The binder covers a patch of helices and adjoining loops on a site-specific integrase from Eubacteriales, a surface where aromatic and aliphatic side chains lie among charged ones. The binder is an antibody Fv with a heavy chain (HC) and a light chain (LC). Every structure and every verdict on binding here comes from prediction, not measurement.

Target: MQLLNEYIEYIKSIRKLTENTVSSYFIDIKKYLTYIENKSINLFESTENDIISYIIELEKNNVSTATISRSISSIKSFYEYLFLNRYIESNISKNIKKPKIEKKRNRYFKFKRNRGFTRFS

Starting design: VH: QVQLVQSGAEVKKPGSSVKVSCKASGGSSNYPIGSWVRQAPGQGLEYLGYIVTLYGKTNYNEKFKGRVTITADKSTSTAYMELSSLRSEDTAVYYCARHLPDEEGGFDSIDVWGQGTMVTVSS VL: DVVMTQSPLSLPVTLGQPASISCRSSQSVLFDEDNNLLNWFQQRPGQSPRRLIYKASTLDSGVPDRFSGSGSGTDFTLKISRVEAEDVGVYYCMQDYHFPYTFGQGTKLEIK

The two are predicted to dock like this:
Amino acid sequence: MQLLNEYIEYIKSIRKLTENTVSSYFIDIKKYLTYIENKSINLFESTENDIISYIIELEKNNVSTATISRSISSIKSFYEYLFLNRYIESNISKNIKKPKIEKKRNRYFKFKRNRGFTRFS
Amino acid sequence: QVQLVQSGAEVKKPGSSVKVSCKASGGSSNYPIGSWVRQAPGQGLEYLGYIVTLYGKTNYNEKFKGRVTITADKSTSTAYMELSSLRSEDTAVYYCARHLPDEEGGFDSIDVWGQGTMVTVSS
Amino acid sequence: DVVMTQSPLSLPVTLGQPASISCRSSQSVLFDEDNNLLNWFQQRPGQSPRRLIYKASTLDSGVPDRFSGSGSGTDFTLKISRVEAEDVGVYYCMQDYHFPYTFGQGTKLEIK
């Protein structure tokens, strides 16, 4: 949870995302982290398949396509943060695809890379 | 100005171990990621591994086959590298280096190096 | 491991003339559309390395603007617009995208 709070401060203070977006990302990532913790999966040893398994679990629980898409966005943003800050050696979320909504096909990592000046150490 | 200050030169026998220290001092003593790199005499640079100090997460170059151990003491802003089962080909200058994110907060990269520690392995 | 290949390995240059060093990686180090995890270091004789450039083209603070970096993906270049005596040393490129991180062989810049 300390690492999630570090990431939240990064997206709030450096990326300057809105409070609504920050709150949504916090909720989504916390649910994911709880899921892998319950599976005894170490976050730093997690794999693409662990993310895929979580997404399948959301589908089994009839979570809406919009909520699944947002969860994927927040999880990908979190793993990108982990990679850029060297907590993990590769971005395991890079190839995870969202459910297709035509207008979201052009998503790309365009904003300035604002990881915070010290990883908030 | 931040500085990384390393422990002094060492002469070791084959089969022994060496532990090199690296302390961040001056300016900001922030030491979020500690890298270790070596340079054999007259040769290029070789990456050994790193530690993310907050969580003790390490990553080691497989070439060293578990002979390298990197640790950190956050309370003293000090990182350590231990190399065991020393061989003559381990004779090199060992550098510590710090990673920091850029001003845009994106990309951790090596921004400052220690002065180097000469480790000589000879019979 | 990603192989970083520098050219030339020896670069004698007349004072005041430009210098150019090539670095090629065996795999792309492009993280996103704009950012390459490629760094340049200078090692003066008897000294530890010093960062010159990170993210392929971003000049480190305190580095003279006669240094510049360019390139993307697998092909990168470090340029010195006018070589000065203090530029003598060995120049290394380094990728920090694919672990283990790797360096080029080094390019020794000397004054003719």

Numbering runs sequentially along each chain, not by an antibody scheme, and residues without an HC or LC label belong to the target. Each mutant is compared with the baseline, the best design so far.

## Mutant 1: HC Pro101→Leu

HC Pro101, in CDR-H3, rests against Phe117 and Thr118 near the target's C-terminus. Leucine in its place is predicted to destabilize the complex greatly, and proline stays. The mutant cannot be placed reliably on the target, so no contacts are available to explain the loss.

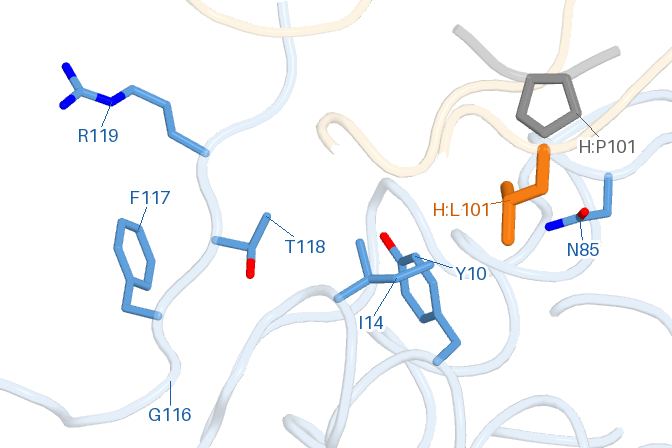
HC Pro101→Leu, with the old side chain gray, the new one orange and target residues blue, including Asn85, Phe117 and Thr118. The close-ups each come from a single predicted structure, whose polar contacts are dashed; some don't hold up in repeat predictions, and the text doesn't count them.

## Mutant 2: HC Lys57→Ile

In CDR-H2, HC Lys57 lies against Phe44. The mutation to isoleucine is predicted to destabilize the complex and is not kept. The modelled binding position is again uncertain, leaving the cause open.

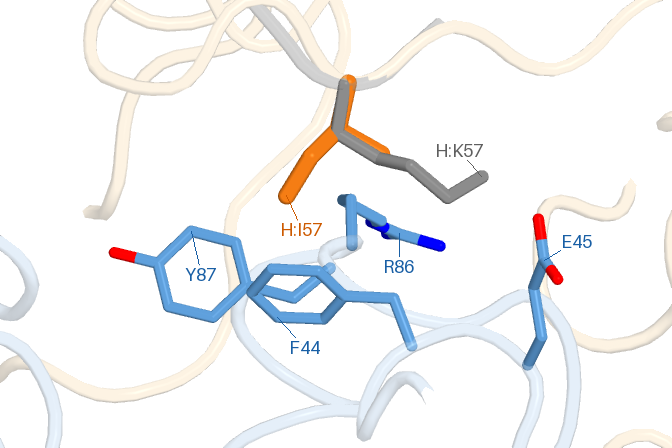
HC Lys57→Ile with Phe44, Glu45, Arg86 and Tyr87.

## Mutant 3: HC His99→Tyr

HC His99, in CDR-H3, only grazes Arg86. With tyrosine here, predicted stability is essentially unchanged, and the baseline stands.

The larger ring packs against Arg86, but the binder shifts, separating HC Val52 from Arg86 and LC Leu37 from Phe83. The gain and the losses may cancel.

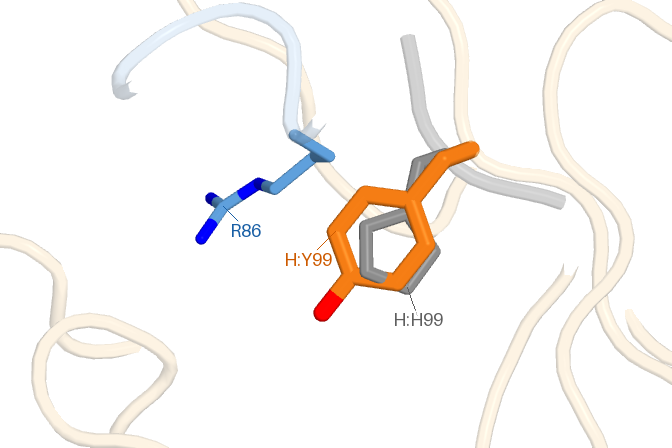
HC His99→Tyr beside Arg86.

## Mutant 4: HC Pro101→Lys

Lysine now replaces the proline that contacts Phe117 and Thr118. This mutation is predicted to stabilize the complex greatly, and the mutant becomes the baseline.

HC Lys101 donates a hydrogen bond to Asn85, and the binder settles into a new position where HC Asp108 lies against Arg86 and forms a salt bridge with it. Since leucine fares so poorly, the benefit probably comes from lysine's long reach and polar tip, rather than from removing proline alone.

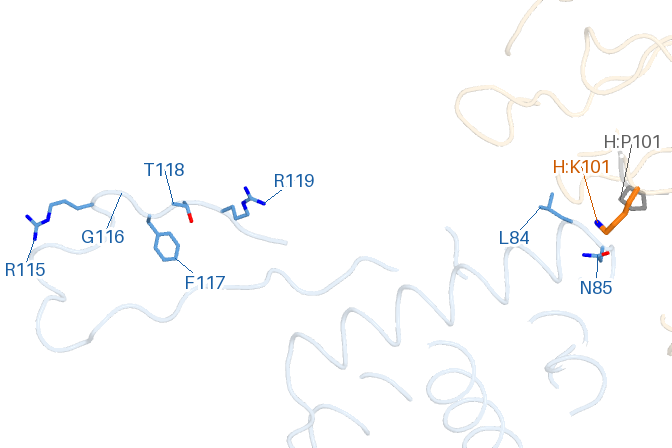
HC Pro101→Lys with Leu84, Asn85 and the stretch from Arg115 to Arg119.

## Mutant 5: HC Phe107→Ser

The ring of HC Phe107, in CDR-H3, sits on Leu84. Exchanging it for serine is predicted to destabilize the complex severely, so phenylalanine remains.

Serine still touches Leu84, but a small polar group presumably covers leucine much less effectively. Elsewhere, HC Tyr55 loses its hydrogen bond to the Leu3 backbone, and a new salt bridge between HC Lys57 and Glu89 apparently fails to compensate.

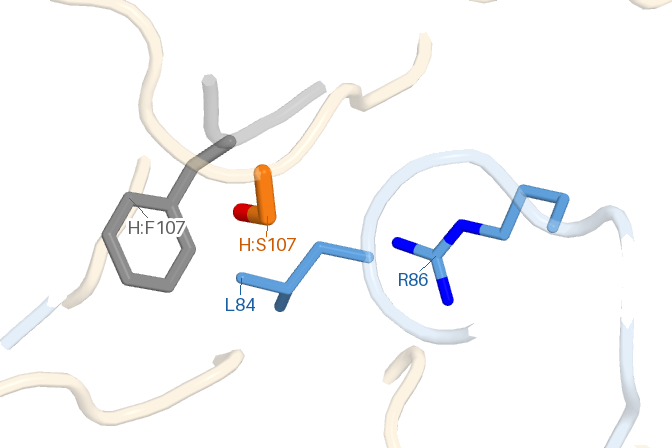
HC Phe107→Ser with Leu84 and Arg86.

## Mutant 6: HC His99→Tyr

In the baseline carrying HC Lys101, HC His99 still makes only glancing contact with Arg86. Here tyrosine is predicted to stabilize the complex, and it is carried forward.

The ring again packs against Arg86, while HC Tyr55 trades its hydrogen bond to the Leu3 backbone for one to Glu6. Arg86 loses its contact with HC Val52 and its hydrogen bond to the HC Asp108 backbone. Only HC Lys101 distinguishes this design from mutant 3, so the lysine may position the binder to benefit from the larger ring.

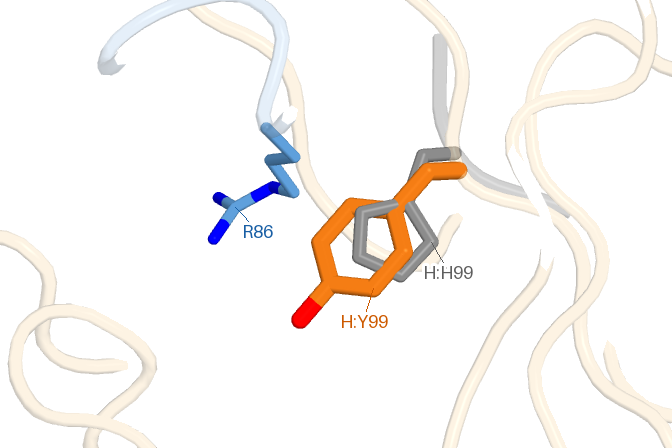
HC His99→Tyr next to Arg86.

## Mutant 7: HC Tyr50→Asp

HC Tyr50, in CDR-H2, leans on Arg86 and hydrogen-bonds to its backbone. Aspartate is predicted to destabilize the complex greatly and is set aside.

No dependable structure emerges for this complex. A negative charge might seem suited to arginine, but the short side chain probably cannot supply the reach or surface of tyrosine.

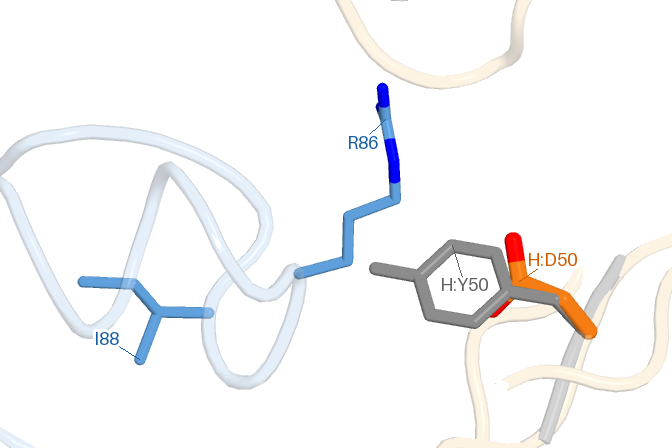
HC Tyr50→Asp with Arg86 and Ile88, the mutant superimposed on the earlier design's pose.

## Mutant 8: HC Lys57→Ile

HC Lys57 still rests on Phe44, now in a baseline with HC Lys101 and HC Tyr99. In this setting, isoleucine is predicted to stabilize the complex, and it joins the baseline.

It contacts both Phe44 and Tyr87, aromatic neighbors that suit a branched hydrocarbon. The contrast with mutant 2 suggests that this fit depends on the arrangement set by one or both CDR-H3 mutations.

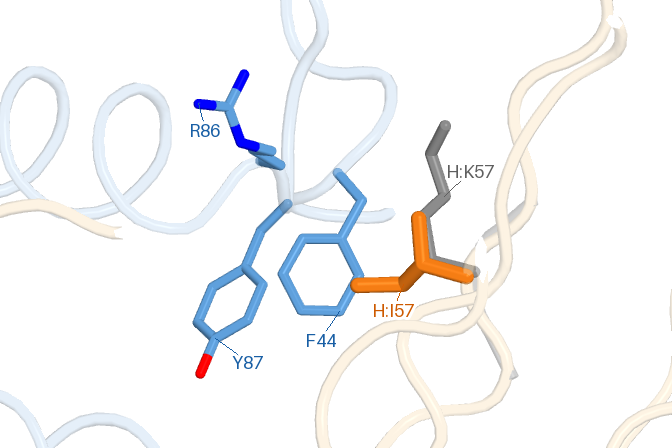
HC Lys57→Ile with Phe44, Arg86 and Tyr87, the old binder superimposed on the new pose.

## Mutant 9: LC Phe31→Thr

LC Phe31, in CDR-L1, spans Glu80, Phe83 and Leu84. Threonine is predicted to destabilize the complex, and the ring is retained.

The smaller residue merely brushes Glu80 and Leu84, while LC Asp32 and LC Glu33 come close to the like-charged Glu80. Lost packing and charge repulsion probably outweigh a restored hydrogen bond between the HC Asp108 backbone and Arg86.

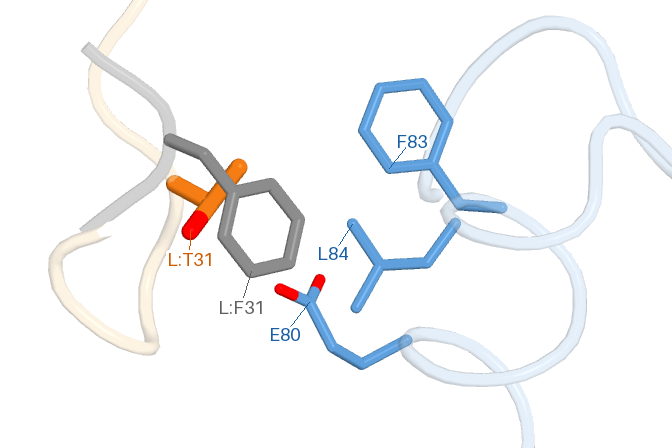
LC Phe31→Thr with Glu80, Phe83 and Leu84.

## Mutant 10: LC Glu33→Tyr

LC Glu33, also in CDR-L1, has no persistent partner on the target. Its replacement by tyrosine is predicted to destabilize the complex sharply, so glutamate stays.

Tyrosine finds no lasting partner either, and the contacts do not explain the result. An effect on loop shape or long-range electrostatics is possible.

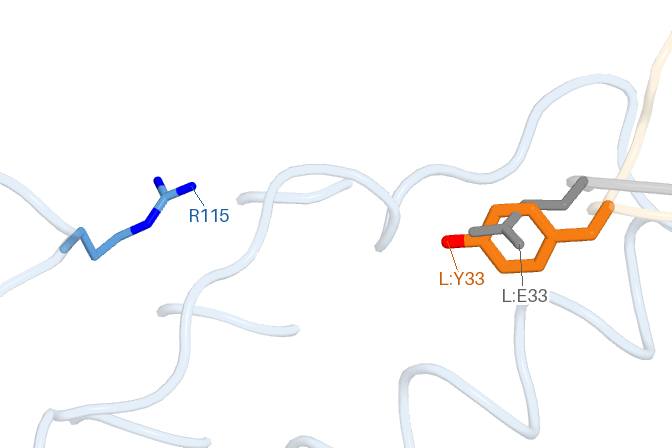
LC Glu33→Tyr shown with Arg115.

## Mutant 11: HC Gly105→Thr

HC Gly105, in CDR-H3, lightly touches Tyr10 and Ile14. Threonine at this position is predicted to stabilize the complex, giving a new baseline.

It makes only marginal contact with Ile14, which does not account for the gain. A β-branched residue may restrict a loop that glycine leaves flexible.

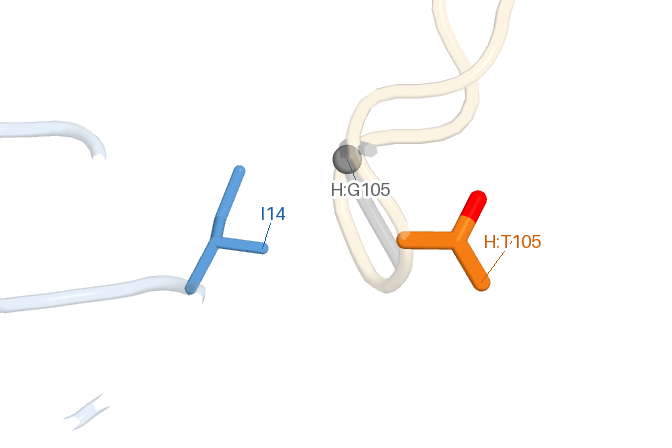
HC Gly105→Thr beside Ile14.

## Mutant 12: HC Asp108→Asn

HC Asp108, in CDR-H3, holds Arg86 through packing and a salt bridge. Its neutral counterpart, asparagine, is predicted to leave the complex about as stable as before, and the baseline keeps aspartate.

Asparagine hydrogen-bonds to the Leu84 backbone and, through its own backbone, to Arg86. LC Leu37 also regains contact with Phe83. Together these interactions may offset the lost salt bridge.

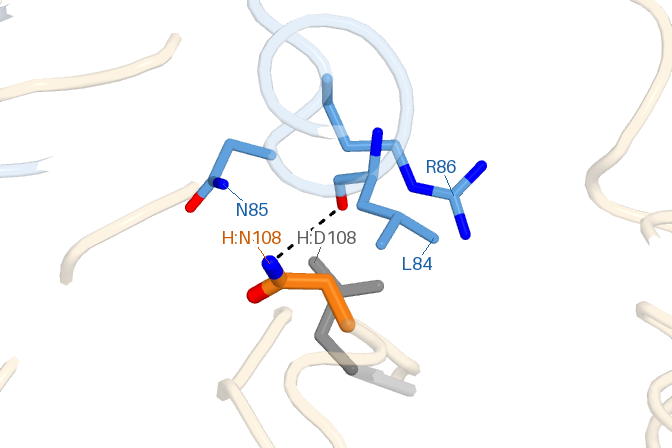
HC Asp108→Asn with Leu84, Asn85 and Arg86.

## Mutant 13: LC Tyr101→Asn

From CDR-L3, LC Tyr101 both flanks Arg86 and hydrogen-bonds to it. The change to asparagine is predicted to destabilize the complex greatly and is dropped.

Asparagine has no consistent contact with the target, and LC Asp96 also stops packing against Arg86. The tyrosine thus seems to help organize the pocket around the arginine as well as line it.

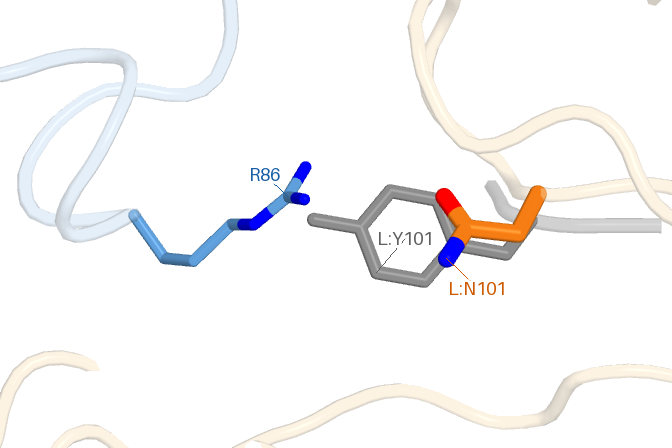
LC Tyr101→Asn beside Arg86.

## Mutant 14: HC Asp108→Ser

Serine replaces the aspartate that packs and pairs charges with Arg86. The mutation is predicted to destabilize the complex, so aspartate remains.

Serine hydrogen-bonds to the Leu84 backbone and engages Arg86 through both backbone and side chain, but the packing and salt bridge are gone. Asparagine gives these up too without a predicted penalty, so serine's smaller size, or the absence of the regained LC Leu37 contact, may make the difference.

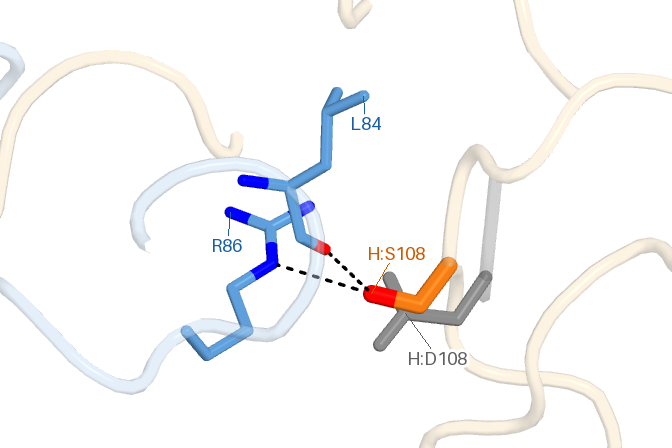
HC Asp108→Ser with Leu84 and Arg86.

## The final design and what the target favors

The best design is mutant 11, which combines HC Lys57→Ile, HC His99→Tyr, HC Pro101→Lys and HC Gly105→Thr. Its complex is predicted to be far more stable than the starting one.

Final design: VH: QVQLVQSGAEVKKPGSSVKVSCKASGGSSNYPIGSWVRQAPGQGLEYLGYIVTLYGITNYNEKFKGRVTITADKSTSTAYMELSSLRSEDTAVYYCARYLKDEETGFDSIDVWGQGTMVTVSS VL: DVVMTQSPLSLPVTLGQPASISCRSSQSVLFDEDNNLLNWFQQRPGQSPRRLIYKASTLDSGVPDRFSGSGSGTDFTLKISRVEAEDVGVYYCMQDYHFPYTFGQGTKLEIK

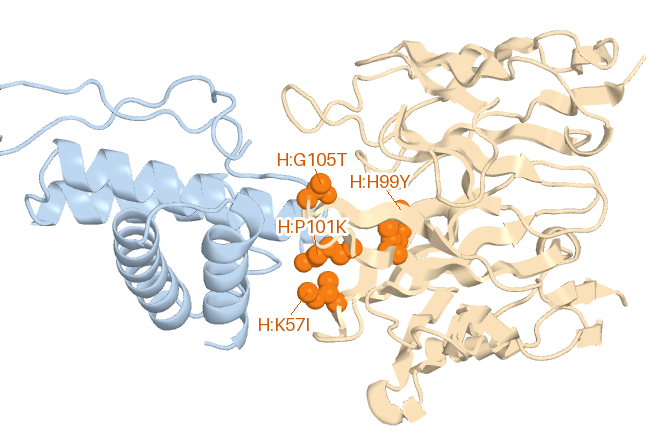
The whole final complex, with the target pale blue, the binder pale orange and the side chains that differ from the start as orange spheres.

The predictions favor a binder that encloses Arg86 in aromatic rings and acidic groups. HC Tyr50, HC Tyr99 and LC Tyr101 supply the rings, and LC Asp96 and HC Asp108 the salt bridges, although asparagine serves about equally well at HC 108. Nearby, the nonpolar surface of Phe83 and Leu84 favors large side chains, with LC Phe31 covering both and HC Phe107 resting on the leucine.

Lysine is preferred at HC 101, where it reaches Asn85, and threonine over glycine at HC 105. Other preferences depend on context: tyrosine at HC 99 helps once that lysine is present, and isoleucine at HC 57, against Phe44 and Tyr87, helps with both in place.

The predictions argue against trading the tested interface aromatics for small polar residues, and against leucine at HC 101, serine at HC 108 or tyrosine at LC 33, a position that matters even without a lasting contact with the target.